Mutations in a nanobody designed against a DUF6898 domain-containing protein

The target is a DUF6898 domain-containing protein from a Rhodospirillales bacterium: MEYKNVKLRKVYFEFHQVGRARKCVAIDPITGREITMVCAPGYSVSALKKMAARKLAYVIWKDREKRRQT

Our starting binder is this nanobody, numbered sequentially along its chain: QVQLVESGGGSVQAGGSLRLSCAASGYTSSIVYLGWFRQAPGKEREGVAALMVKTGETYYADSVKGRFTVSLDNAKNTVYLQMNSLKPEDTALYYCAALVRFDLGGGGFVSKTYWGQGTQVTVSA

Every structure and binding effect here is a model's prediction, and none is an experimental finding.

1. We begin with V to A at position 100 and G to N at position 106. Following these mutations, predicted binding is essentially unaltered. In the binder's CDR3, position 100 makes no lasting contact either way, and position 106 only grazes target V18, having also brushed G19 as glycine. The starting design remains our best so far, the incumbent.

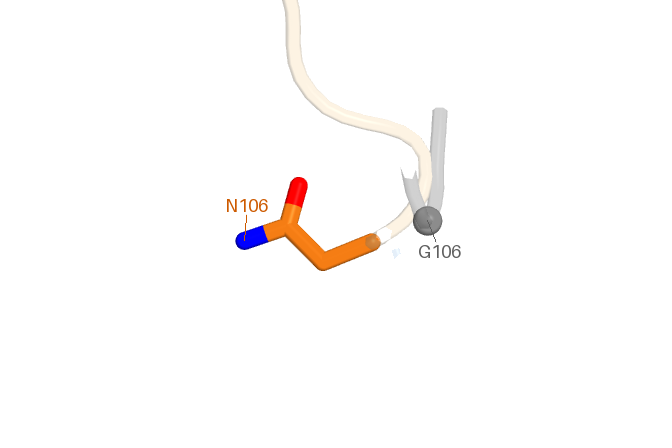
G to N at position 106, with the old side chain gray and the new orange; target residues, blue in close-ups, are too distant to appear. Dashes in these pictures mark polar contacts in a single prediction; the text follows the consensus of the predictions, so the two can differ.

2. The variant with A to V at position 50 and Y to L at position 59 looks, in prediction, like a far worse binder than the incumbent. Both original CDR2 residues rest against target P29, and the tyrosine also meets K10. No reliable binding arrangement emerges, so crowding of the proline by the branched valine is only a guess.

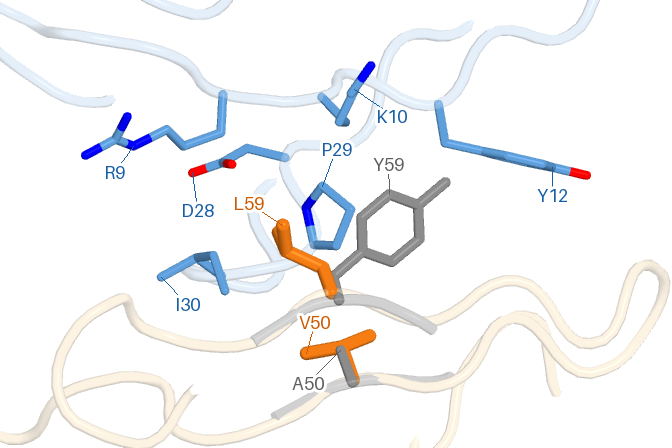
Y to L at position 59 and A to V at position 50, overlaid on the incumbent's pose near target K10, P29 and I30.

3. Y to R at position 33 with A to P at position 50 produces far looser predicted binding than the incumbent's. Binder Y33, in CDR1, lies against target P29 and G32 and hydrogen-bonds to the P29 backbone. The variant cannot be placed with confidence. Proline may distort the binder's strand, but either mutation could be responsible.

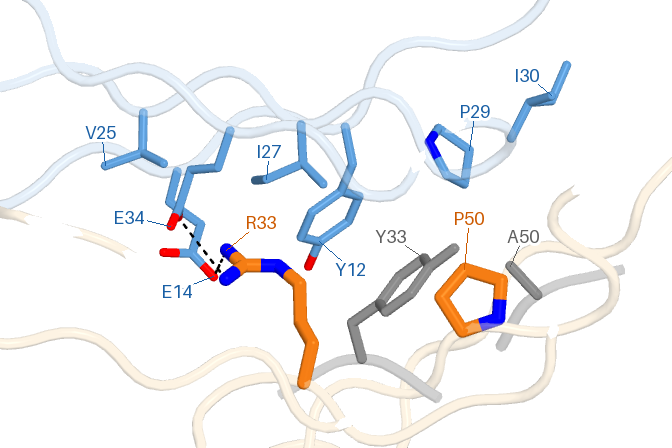
Y to R at position 33 and A to P at position 50, near target Y12, I27 and P29.

4. If we give the binder E to T at position 57 and G to W at position 106, we expect it to bind far worse. Originally, binder E57 just brushes target Y12, and binder G106 skims V18 and G19. Such faint contacts do not explain why the pose becomes uncertain; perhaps the loop cannot accommodate tryptophan's bulk.

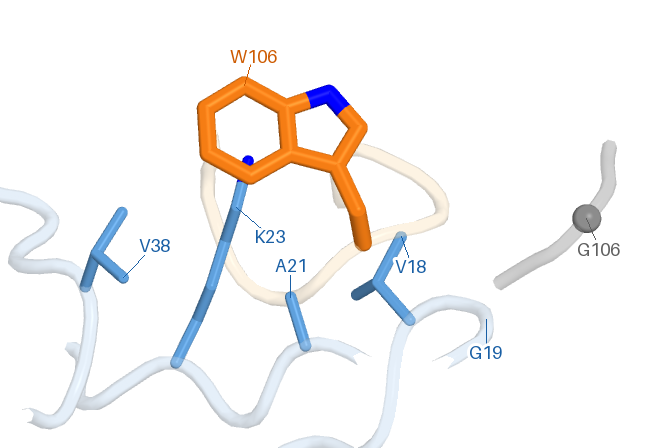
G to W at position 106, overlaid on the incumbent's pose near target V18, G19 and K23.

5. Following Y to R at position 59 and G to A at position 107, modelled binding is greatly reduced. The binder gives up a ring against target K10 and P29, and a glycine skimming Q17 and V18. Arginine might repel the lysine, though we have no trustworthy pose to check.

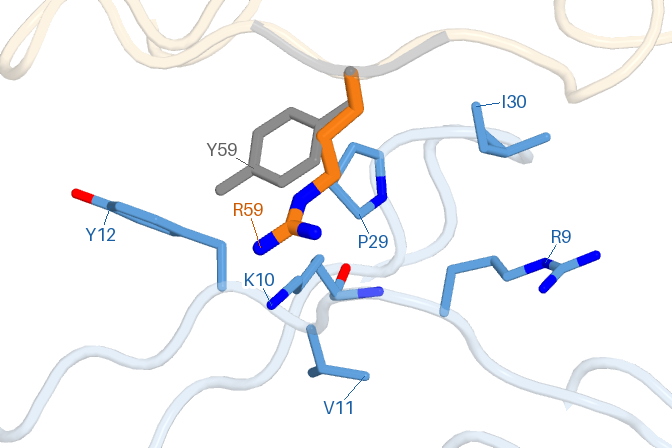
Y to R at position 59, overlaid on the incumbent's pose near target R9, K10 and P29.

6. The variant with D to Y at position 103 looks like a better binder than the incumbent in the model. Neither side chain at this CDR3 position steadily touches the target, so contacts do not explain the gain. Trading a negative charge for an aromatic ring might influence the loop's shape. We carry Y103 forward.

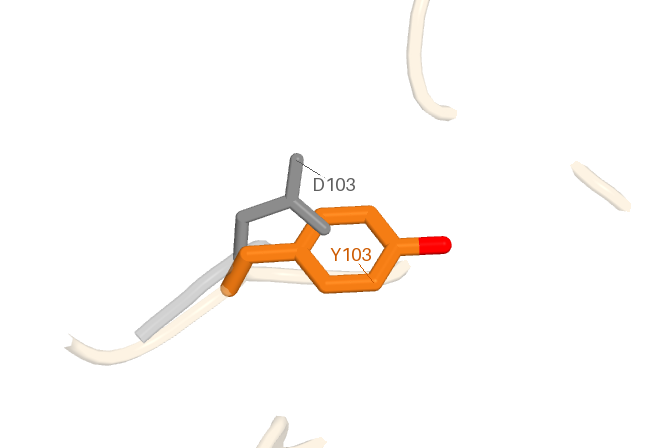
D to Y at position 103, with no target residue near enough to draw.

7. A to P at position 50 with F to Y at position 109 produces much looser computed binding than the new incumbent's. Binder F109, in CDR3, sits against target H16 and V25, where an added hydroxyl could be costly to bury. But the alanine beside target P29 changes too, and the new contacts are uncertain.

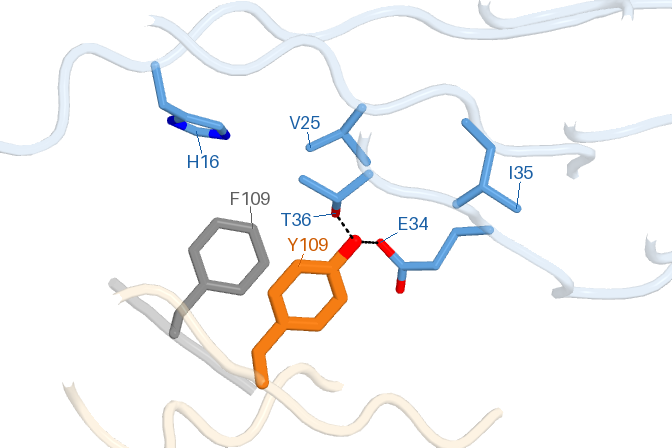
F to Y at position 109, near target H16, V25, I35 and T36.

8. Given A to V at position 50 and F to Y at position 109, the binder is expected to bind far worse. Again, no dependable pose replaces the old contacts with target P29, H16 and V25. Proline's unusual backbone cannot explain both results; the shared tyrosine, or any enlargement of binder A50, might.

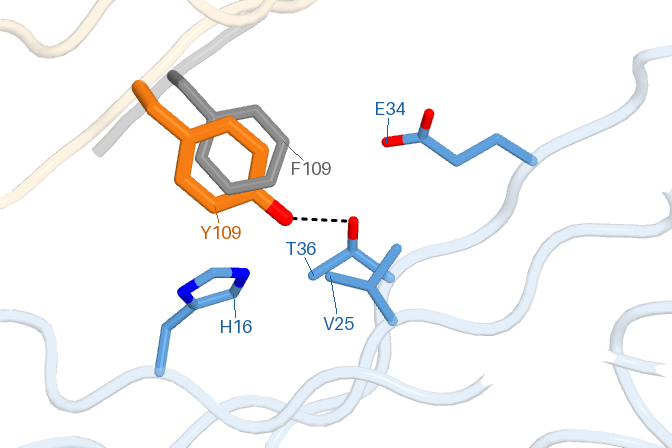
F to Y at position 109, with target H16, V25, E34 and T36.

9. Following Y to R at position 33 and M to I at position 52, predicted binding is reduced. Binder R33 keeps the backbone hydrogen bond and the packing at target P29 and G32, while I52, in CDR2, keeps target Y12 and adds P29. Elsewhere, binder Y59 gains target I30, and binder L99 loses target E34. Possibly a flexible, charged arginine suits this patch less than a flat ring, even with similar contacts.

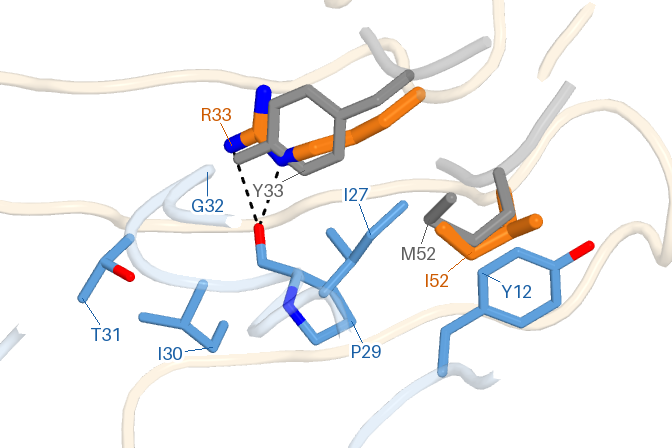
Y to R at position 33 and M to I at position 52, near target Y12, P29 and G32.

10. The variant with M to Y at position 52 and Y to P at position 59 looks like a much worse binder in prediction. The incumbent's residues here meet target Y12, K10 and P29, whereas the variant finds no convincing placement. A proline could disturb the binder's CDR2 backbone, although its effect is not isolated.

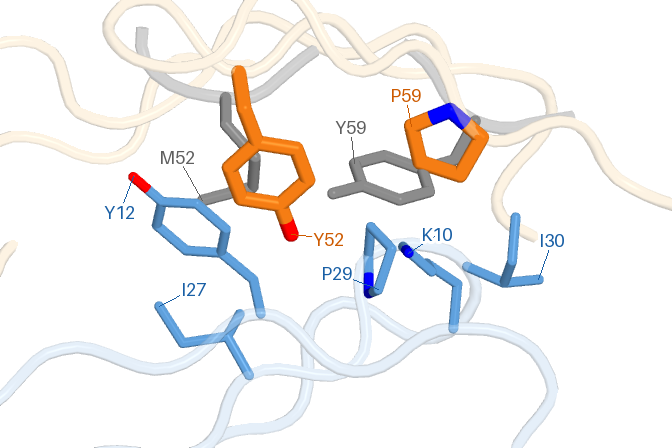
Y to P at position 59 and M to Y at position 52, near target K10, Y12 and P29.

11. A to T at position 50 with Y to E at position 59 produces far looser modelled binding than the incumbent's. Both side chains facing target P29 become more polar, which may suit its nonpolar ring poorly. The resulting pose is too doubtful to show whether glutamate pairs with target K10.

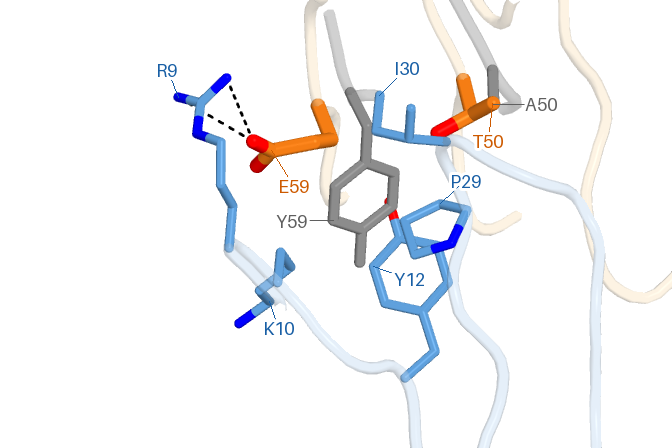
Y to E at position 59 and A to T at position 50, near target R9, K10 and P29.

12. If the binder receives V to I at position 32 and S to I at position 111, it is predicted to bind better. Binder S111 hydrogen-bonds to target E34; I111 instead nestles against V25 and E34. In CDR1, binder I32 just reaches target I27, where valine has no steady contact. Binder R101 loses its salt bridge to target E34, so added nonpolar packing seems to outweigh the lost polar bonds. Both mutations join the incumbent.

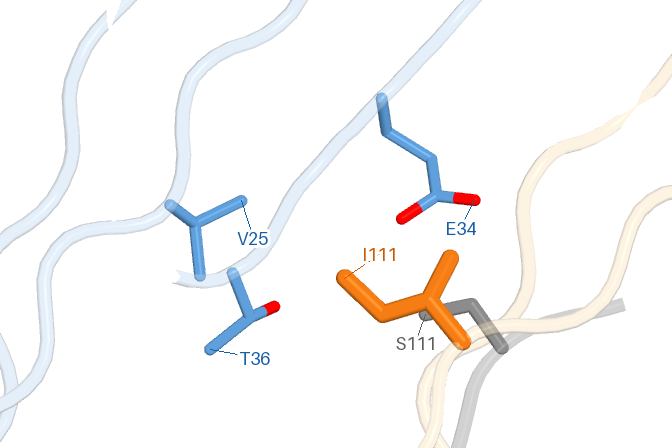
S to I at position 111, with target V25, E34 and T36.

13. Following M to I at position 52 and G to N at position 106, computed binding is enhanced. Binder I52 meets target Y12 as methionine does, and position 106 has no lasting contact before or after. Binder I32 now settles against target I27, which suggests a subtly better fit, though neither mutation can take sole credit. We keep both.

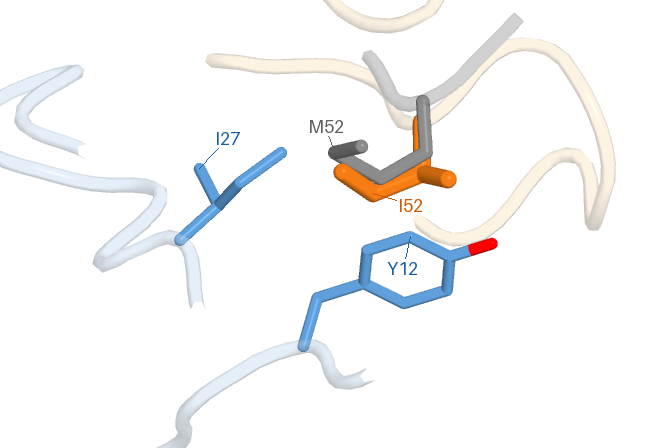
M to I at position 52, with target Y12 and I27.

14. The variant with Y to D at position 33 and R to K at position 101 looks like a far worse binder in the model. In the incumbent, Y33 covers target I27, P29 and G32, and R101 forms a salt bridge with target E14. The variant's pose is unresolved. Lysine keeps the positive charge, so the short, charged aspartate on a largely nonpolar patch is the likelier cause.

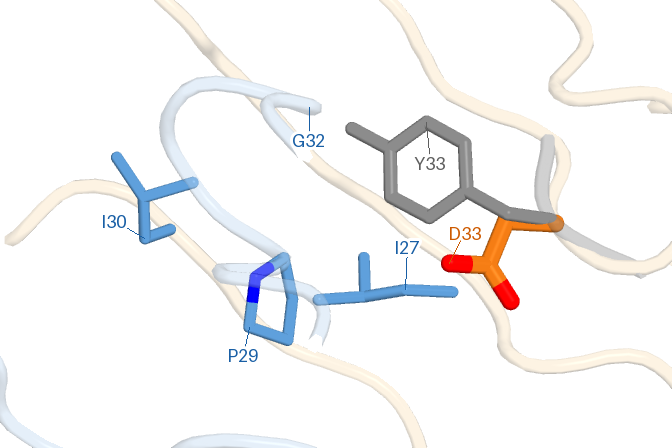
Y to D at position 33, overlaid on the incumbent's pose near target I27, P29 and G32.

15. I to F at position 52 with Y to G at position 59 produces predicted binding roughly equivalent to the incumbent's. Binder F52 spreads from target Y12 onto I27 and P29, while G59 loses target K10 and merely skims P29 and I30. Binder I32 also loses its packing against target I27. The new ring may compensate for the one removed, so Y59 appears dispensable in this setting. The incumbent stays.

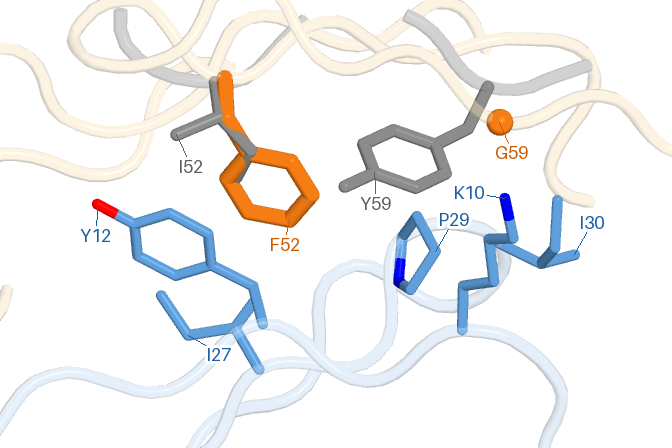
I to F at position 52 and Y to G at position 59, near target Y12, I27 and P29.

16. If we introduce I to V at position 52 and F to Y at position 109, we expect far worse binding. Binder V52 still touches target Y12. Binder Y109 keeps target H16 and V25 but loses the contacts that phenylalanine makes with V18 and T36. That points toward the hydroxyl, as in variants 7 and 8, although the smaller valine may contribute.

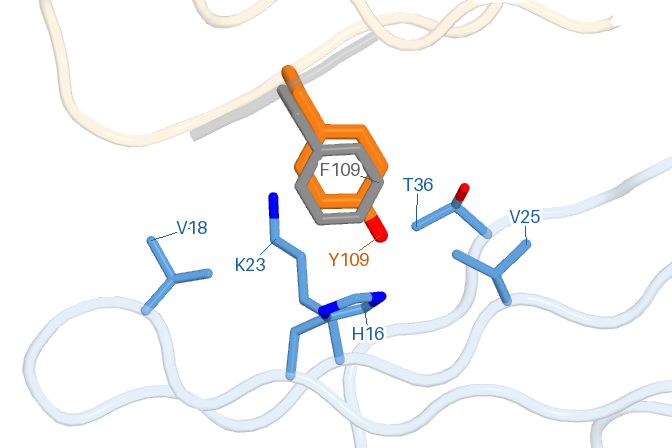
F to Y at position 109, near target H16, V18, V25 and T36.

The best design overall is variant 13, which carries I32, I52, Y103, N106 and I111 and is predicted to bind far better than the start, with a confidently modelled interface: QVQLVESGGGSVQAGGSLRLSCAASGYTSSIIYLGWFRQAPGKEREGVAALIVKTGETYYADSVKGRFTVSLDNAKNTVYLQMNSLKPEDTALYYCAALVRFYLGNGGFVIKTYWGQGTQVTVSA

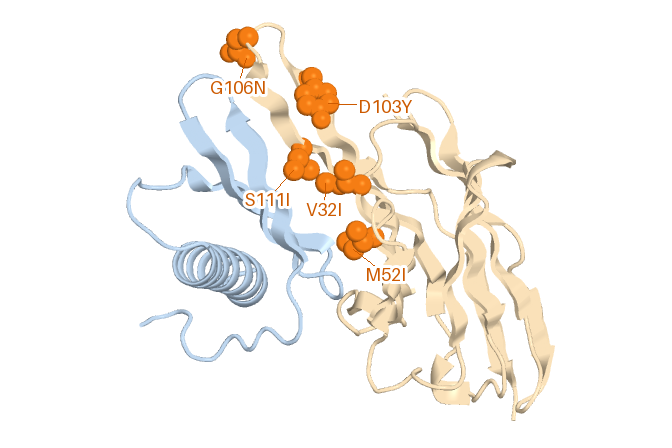
The final complex, with the target pale blue, the binder pale orange and the side chains that differ from the start as orange spheres.

So what does this target want? Around its P29 loop and neighbouring Y12 and I27, the predictions favor a binder with tyrosine at 33, a small alanine at 50 and isoleucines at 32 and 52. Binder Y59 adds packing, though a ring at 52 may stand in for it. From the framework, F37 rests on target T31, and E44 pairs with target R67.

Along the target's strands, the predictions favor nonpolar CDR3 side chains: L99 against I27 and E34, F109 across H16, V18, V25 and T36, and I111 against V25 and E34. Binder R101 supplies a positive charge for target E14, and tyrosine is preferred to aspartate at 103 without any steady contact.

The predictions argue against charge at binder position 33, anything larger than alanine at 50, tryptophan at 106 and tyrosine at 109. Each of those warnings comes from paired mutations, so each remains an inference.